Substitutions in a minibinder against an IS110 family transposase

The target is an IS116/IS110/IS902 family transposase from Actinomycetes.

Target sequence: MQLQDNHQQLRTLANHAAPGLQELPGIGPVAAAIIVCAYSQAGRIRSEAAFAALGGVAPIPASSGNTTRHRLSRAGDRQLNRAFDIIVRTRMISDPTTRTYVARRTAEGMTTRETRRCLKRYVCRSVFRHLQAAA

Starting binder sequence: QNARIRFLIRFLLFLNSIDKLPNTPESKKFKSELKSALKKFSKDPSKSLEVFLAELDDIIKKNGKAFPEIFKAFKQFFEDVLEDFKKQ

Computed backbone of the complex, before any changes:
């Protein structure tokens, strides 16, 4: 008697809840499950901007002497933010379109940090549009 | 409605979080009990979410004192499930 592993069960259920999401580059079963739960838990997400805010990828206003302590005390879905980070890292390694984008931005003088932030926003928009279209 | 599927996803994320904990004979047995309960629930569409949640709570109460990180993870899971039900 063989038990199905946790990742395979997550893959099946996440695909049922959000068909095709795991076909997007860098989105595995755990990331997809986190995305599905965050999208449903935050009530009815009505905009890309609301989803970006939930995932912590919206622009942060400039402030003097600011520390990360202030941002860590705010509401948000830290698991969704981590999921976006993992997806971006995977795409930077294995996705040709992402690698081309990174090379271009590097040649333009953009820092690695800013390039990853741009990629996170792109991933968030892509995921939101997928979830909205699947509805 | 996909309330049952969202519940199962949250439970599997909970199982994923505790799979990262060190495997001792006691923790391995405990994880096996939780996975077995899930398998039985998945095979029985007549079992309600409320009955299954009560069974999970019983398993956690029997073992939770020995595994405070698992108890904390279960509390977070339980709160997330209750929040989902409020949005019904």
């Amino acid at each position: 008697m063989q038990l199905q592993d946790n990742h395979q069960q997550l893959r099946t259920l996440a695909n049922h809840a959000a068909p095709g999401l795991q076909e997007l580059p860098g989105i595995g079963p755990v990331a997809a499950a986190i995305i599905v739960c965050a999208y449903s838990q935050a009530g009815r997400i009505r905009s890309e901007a609301a989803f970006a805010a939930l995932g912590g990828v919206a622009p942060i206003p400039a402030s003097s002497g600011n520390t990360t302590r202030h941002r860590l005390s705010r509401a948000g879905d830290r698991q969704l933010n981590r999921a976006f980070d993992i997806i971006v890292r995977t795409r930077m390694i294995s996705d040709p379109t992402t690698r081309t984008y990174v090379a271009r931005r590097t040649a333009e003088g953009m820092t690695t940090r800013e390039t990853r932030r741009c990629l996170k926003r792109y991933v968030c928009r892509s995921v939101f549009r997928h979830l909205q279209a699947a509805a | 409605q996909n309330a049952r599927i969202r519940f199962l996803i949250r439970f599997l994320l909970f199982l994923n979080s505790i799979d990262k904990l060190p495997n001792t004979p006691e923790s391995k047995k405990f994880k096996s009990e939780l996975k077995s309960a899930l398998k039985k629930f998945s095979k029985d569409p007549s079992k309600s979410l409320e009955v299954f949640l009560a069974e999970l709570d019983d398993i956690i109460k029997k073992n939770g004192k020995a595994f405070p990180e698992i108890f904390k993870a279960f509390k977070q899971f339980f709160e997330d499930v209750l929040e989902d039900f409020k949005k019904q």

All structures, and all verdicts on whether a change helps, harms or spares binding, are computed rather than measured.

Leu13Trp alters a leucine in binder helix 1 that rests against target Leu10, Ala33 and Ile34. The prediction is a large loss in affinity relative to the starting design. The variant cannot be placed reliably on the target, which suggests that this hydrophobic patch has no room for an indole ring.

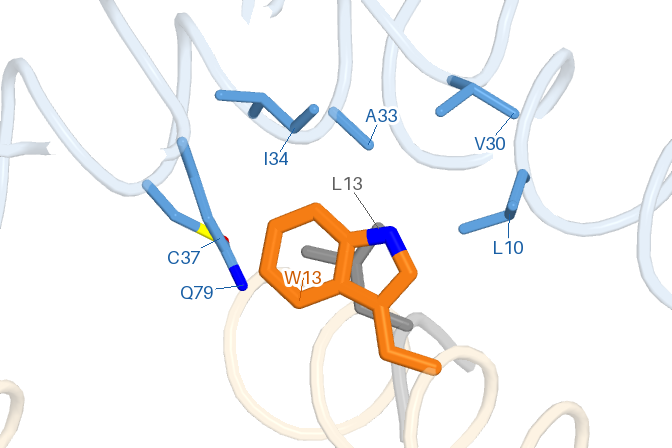
Binder Leu13Trp near target Leu10, Ala33 and Ile34, with the old side chain in gray, the new one in orange and target residues in blue. Here and below, any dashes link polar atoms that lie close in one sampled model; the text goes by what most predictions agree on, which may be fewer bonds.

Leu12Ser replaces a helix 1 leucine that touches target Asn6, Gln9 and Leu10 and hydrogen bonds to Asn6 through its backbone. Predicted binding strength holds about level, and the starting design remains the parent. Serine keeps the backbone bond and the Leu10 contact, which may be why the larger side chain is dispensable.

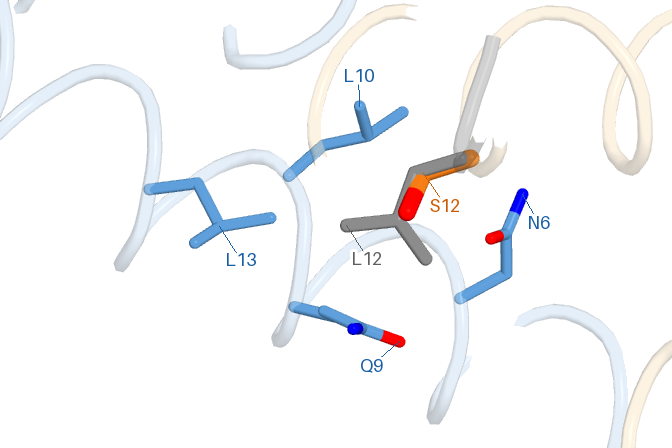
Binder Leu12Ser beside target Asn6, Gln9 and Leu10.

Asp19Leu, further along helix 1, replaces an aspartate that only grazes target Asn6. The modelled complex seems more tightly bound, and this variant becomes the parent. Leucine lies against target Gln2, Leu3 and Asn6, while binder Leu13 gains target Val30 and binder Lys20 gains target Leu3. A nonpolar side chain probably suits the surface around Leu3 better than a carboxylate does.

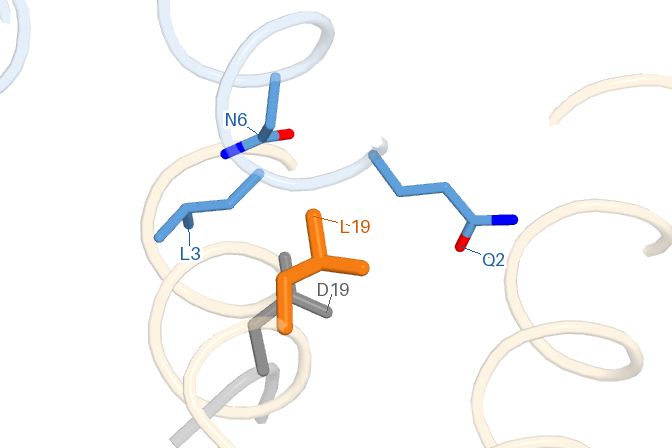
Binder Asp19Leu with target Gln2, Leu3 and Asn6.

Lys62Gln changes a helix 3 residue with no lasting target contact. Computed recognition of the target is intact, and the parent stays. Glutamine also makes no stable contact, which likely explains the result, although binder Lys20 leaves target Leu3.

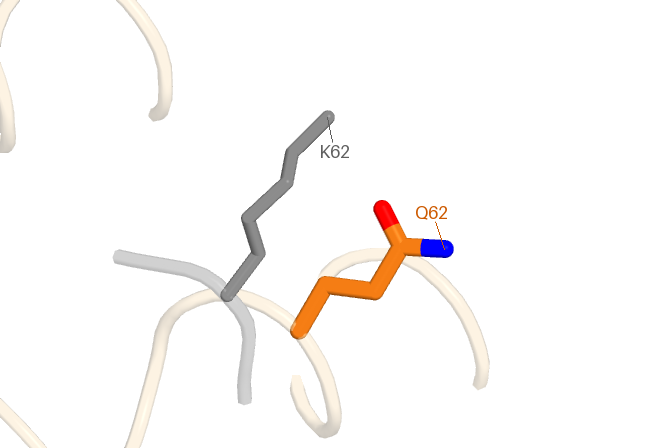
Binder Lys62Gln, with no target residue near enough to draw.

Arg6Trp, Asn16Trp and Leu19Ile in helix 1 come together with Glu83Ser in helix 4. In the parent, Arg6 brushes target Cys37 and Ser40, Asn16 hydrogen bonds to target His7, Leu19 covers target Gln2, Leu3 and Asn6, and Glu83 meets target Gln41. The set is predicted to be strongly unfavorable for binding and is dropped. No dependable bound arrangement emerges. A bulky ring in place of the small, polar Asn16 is a plausible cause, but no substitution can be singled out.

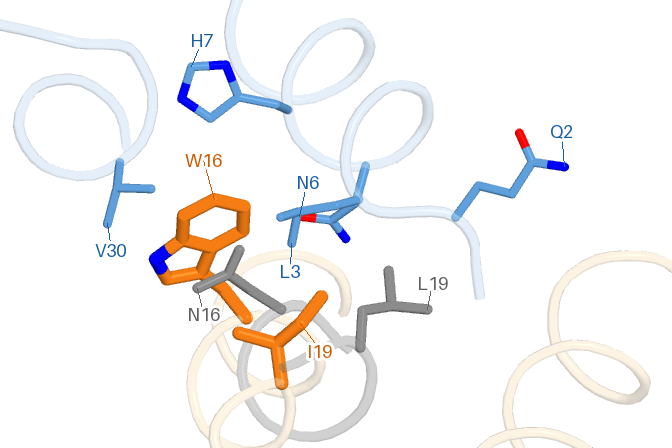
Binder Asn16Trp and Leu19Ile near target Gln2, Leu3, Asn6 and His7.

Another variant combines Gln1Leu, Arg6Tyr, Leu12Trp and Glu83Leu. Gln1, in the binder's opening loop, has no regular partner, while the other three make the contacts described above. The variant is expected to roughly equal the parent in binding and is not kept. Leu1 reaches target Ala17 and Ser40, Tyr6 leans on target Cys37 and Ser40, Trp12 retains the leucine's contacts, and Leu83 only skims target Gln41. Binder Asn16 shifts its hydrogen bond from target His7 to Asn6, and contacts with target Val30 and Gln2 are lost. Gains and losses may cancel.

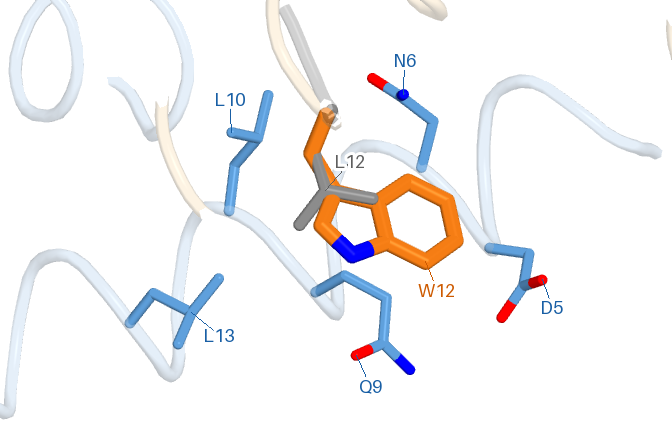
Binder Leu12Trp beside target Asn6, Gln9, Leu10 and Leu13.

Leu13Arg is paired with Asp84Phe. Binder Leu13 sits among target Leu10, Val30, Ala33 and Ile34, whereas Asp84 in helix 4 hardly reaches target Gln41. The prediction is a large loss in affinity, so the parent stands. No trustworthy complex is found. Putting a charge into the hydrophobic patch is the likeliest explanation, though Phe84 may contribute.

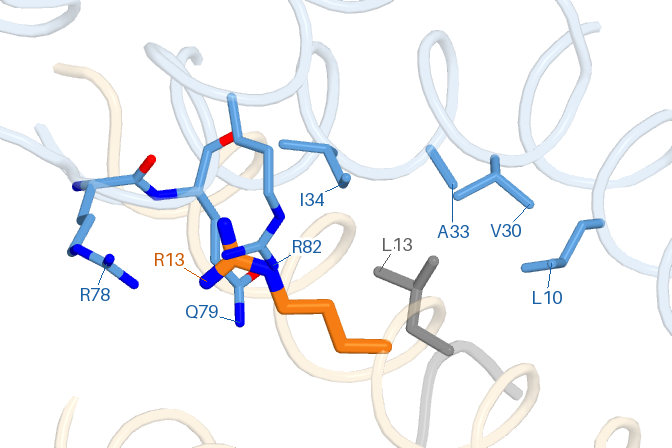
Binder Leu13Arg, with the variant superimposed on the parent's pose, near target Leu10, Val30, Ala33 and Ile34.

Lys87Asn shortens a helix 4 side chain that lies against target Gln41. Predicted binding strength persists, and the parent is unchanged. Asparagine makes only glancing contact with Gln41, while binder Arg6 gains a hydrogen bond to target Ser40. Either the lysine contact is worth little or the new bond offsets it.

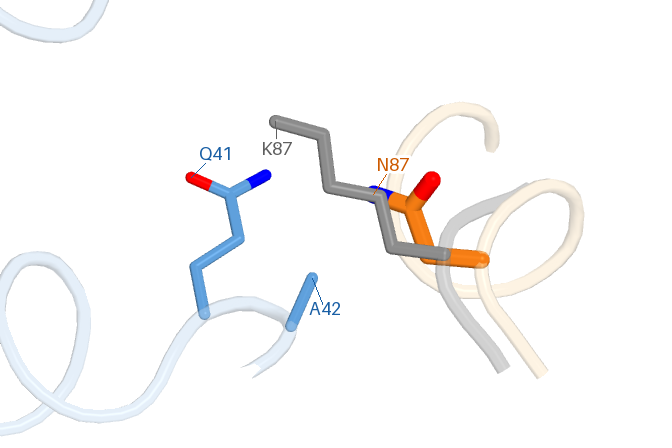
Binder Lys87Asn near target Gln41 and Ala42.

Ile9Leu and Leu15Ile exchange isomers in helix 1, where Ile9 touches target Leu13, Ala33 and Cys37, and Leu15 touches target Asn6. The modelled complex seems more tightly bound, and both substitutions pass into the parent. Leu9 adds target Val36, while Ile15 only brushes target Met1 and Asn6. Binder Arg6 settles onto target Cys37 and Gln41, and binder Leu8 onto target Leu13, though binder Leu12, Lys20 and Glu83 give up some packing. Leucine's shape may fit better at position 9, but the two changes are not tested apart.

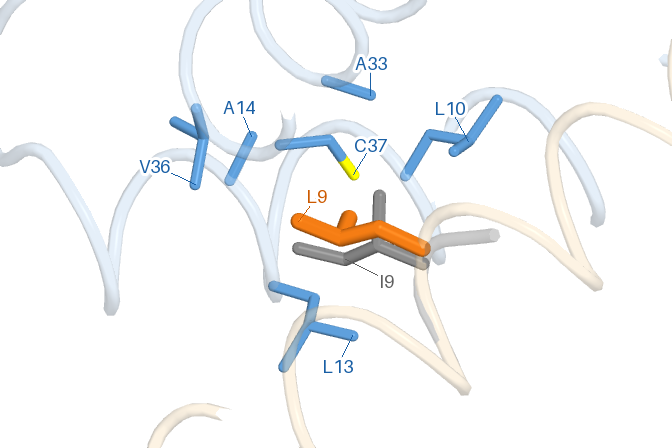
Binder Ile9Leu among target Leu13, Ala33, Val36 and Cys37.

Arg10Tyr in helix 1 is combined with Lys35Gln in helix 2 and with Lys72Glu and Asp80Asn in helix 4. Of the old residues only Arg10 engages the target, through a hydrogen bond to Gln41. Computed recognition is better, and all four are carried forward. Tyr10 keeps that bond and also rests on target Cys37. Asn80 hydrogen bonds to target Gln79 and, through its backbone, to target Gln41, which binder Glu83, Asp84 and Lys87 now engage too. Gln35 grazes target Met1, and Glu72 has no stable partner. Closer docking of helix 4 plausibly explains the gain, with credit going to the set.

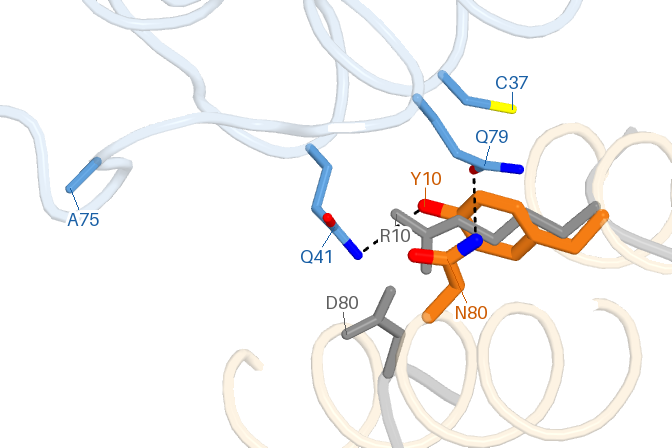
Binder Asp80Asn and Arg10Tyr with target Cys37, Gln41 and Gln79.

Leu19Asp restores the starting residue where leucine now covers target Met1, Gln2, Leu3 and Asn6. It is predicted to be strongly unfavorable for binding, so leucine stays. Aspartate keeps only Leu3, and the hydrogen bonds from binder Asn16 to target Asn6 and from binder Asn80 to target Gln79 disappear. Together with the forward substitution, this suggests that the target's N-terminal segment prefers a hydrophobic partner.

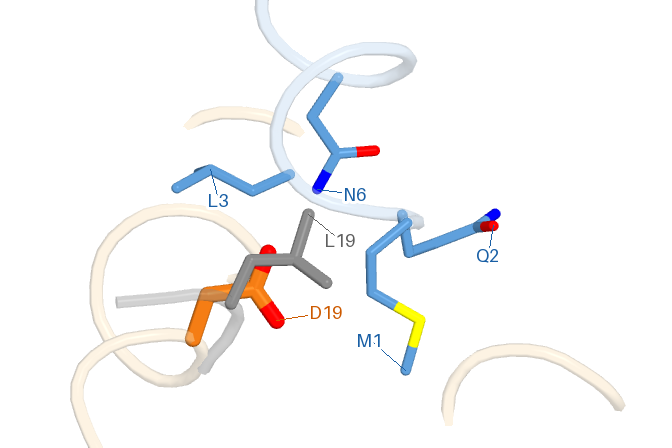
Binder Leu19Asp with target Met1, Gln2, Leu3 and Asn6.

Asn80Ser shortens the helix 4 residue that bonds to target Gln41 and Gln79. The variant is expected to fall short of the parent in binding and is set aside. Serine holds no lasting contact, and binder Glu83, Asp84 and Lys87 lose interactions with target Gln41. Asparagine's longer amide probably helps hold this whole stretch in place.

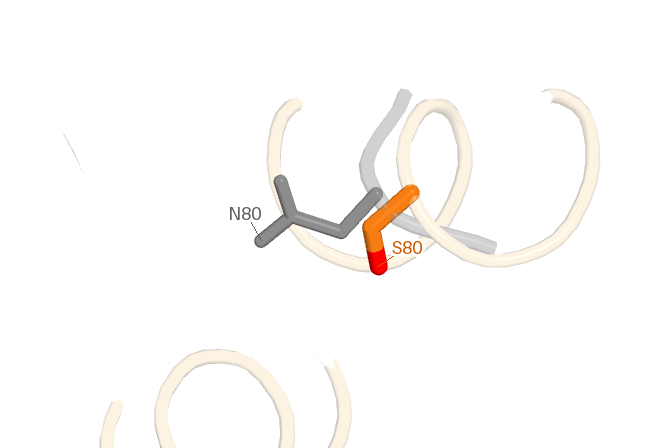
Binder Asn80Ser, with the parent superimposed on the variant's pose and no target residue near enough to draw.

Leu8Phe in helix 1 accompanies Glu83Pro, Asp84Gly and Lys87Asn in helix 4. Leu8 touches target Leu13, and the other three engage target Gln41. The prediction is a loss in affinity, and the parent is retained. Phe8 scarcely meets target Leu13, the three new helix 4 residues make no stable contact, and binder Asn80 loses its hydrogen bonds. Binder Ile5 and Leu9 gain some packing, apparently too little to compensate. Proline and glycine both tend to destabilize helices and may loosen helix 4, though their effects are not isolated.

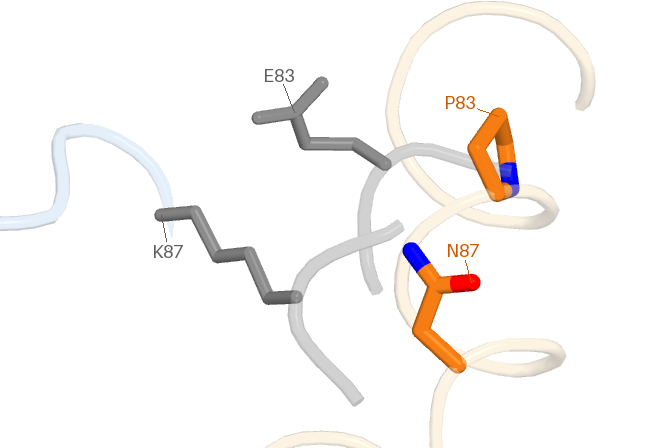
Binder Glu83Pro and Lys87Asn, with the parent superimposed on the variant's pose and no target residue near enough to draw.

Arg6Gln replaces a helix 1 arginine that now lies across target Cys37, Ser40 and Gln41 and hydrogen bonds to Ser40. Predicted binding strength shrinks sharply, so arginine stays. Glutamine touches only Ser40, binder Asn80 loses its hydrogen bonds, and binder Leu19 leaves target Met1. Since tyrosine is tolerated here in an earlier combination, size and reach may matter more than charge.

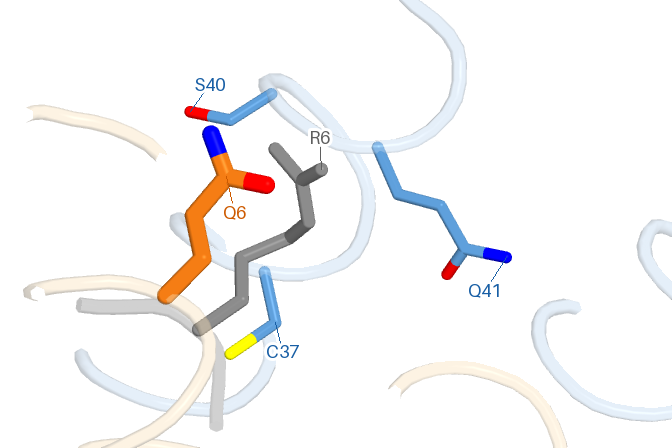
Binder Arg6Gln with target Cys37, Ser40 and Gln41.

Gln76Asp changes a helix 4 glutamine that rests on target Gln79. The modelled complex seems more tightly bound, and the variant becomes the parent. Aspartate touches target Ala75 and forms salt bridges with target Arg78 and Arg82, while binder Asn80 adds a hydrogen bond to the backbone of target Gly76. Matching a negative charge to this basic patch is the likely reason.

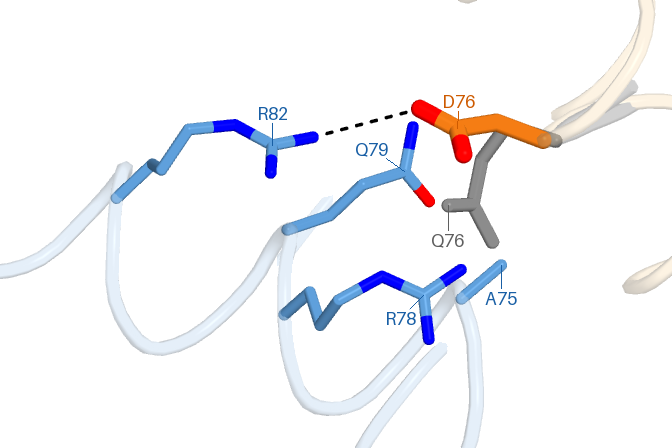
Binder Gln76Asp with target Ala75, Arg78, Gln79 and Arg82.

Ile5Glu replaces a helix 1 isoleucine in light contact with target His16. Computed recognition is far poorer, and the substitution is dropped. Glutamate hydrogen bonds to His16, but binder Arg6 loses its bond to target Ser40 and its packing against target Cys37 and Gln41. The carboxylate may draw the neighboring arginine away, costing more than the new bond provides.

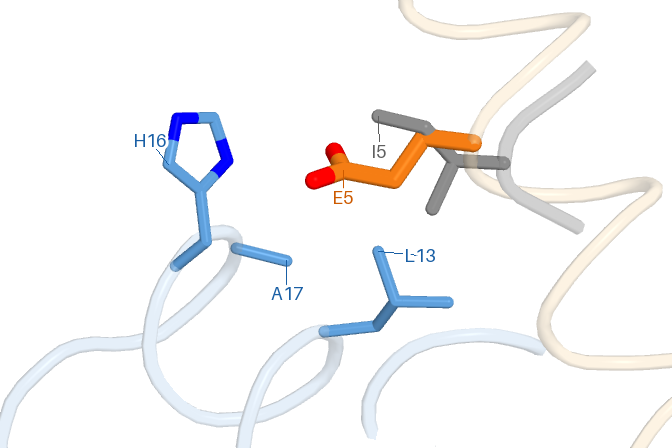
Binder Ile5Glu near target Leu13, His16 and Ala17.

The best design overall is the Gln76Asp variant, which also carries Ile9Leu, Arg10Tyr, Leu15Ile, Asp19Leu, Lys35Gln, Lys72Glu and Asp80Asn. It is predicted to bind far better than the starting design, and its interface is modelled with confidence.

Final binder sequence: QNARIRFLLYFLLFINSILKLPNTPESKKFKSELQSALKKFSKDPSKSLEVFLAELDDIIKKNGKAFPEIFEAFKDFFENVLEDFKKQ

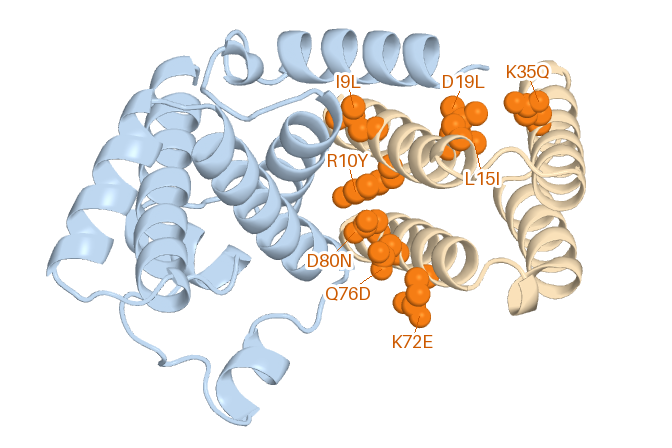
The final complex, with the target in pale blue, the binder in pale orange and side chains that differ from the start as orange spheres.

The predictions favor a binder that meets this target with a largely hydrophobic face on helix 1 and a polar face on helix 4. On helix 1, they favor Leu13 against target Leu10, Val30, Ala33 and Ile34, Leu9 against target Leu13 and Cys37, and Leu19 against the target's N-terminal segment. Alongside these, a long side chain such as Arg6 spans target Cys37, Ser40 and Gln41, Tyr10 bonds to target Gln41, and Asn16 bonds to target Asn6 and His7.

On helix 4, they favor Asn80 for hydrogen bonds to target Gln41, Gly76 and Gln79, and Asp76 opposite target Arg78 and Arg82. In the final model, binder Glu79 and Glu83 extend the charge pairing to target Arg78 and Arg74, respectively. Binder positions 12, 62 and 87 appear tolerant in the backgrounds tried. The predictions argue against a very bulky residue, and probably a charged one, at binder position 13, against acidic residues at 5 and 19, against shorter side chains at 6 and 80, and tentatively against helix breakers at 83 and 84.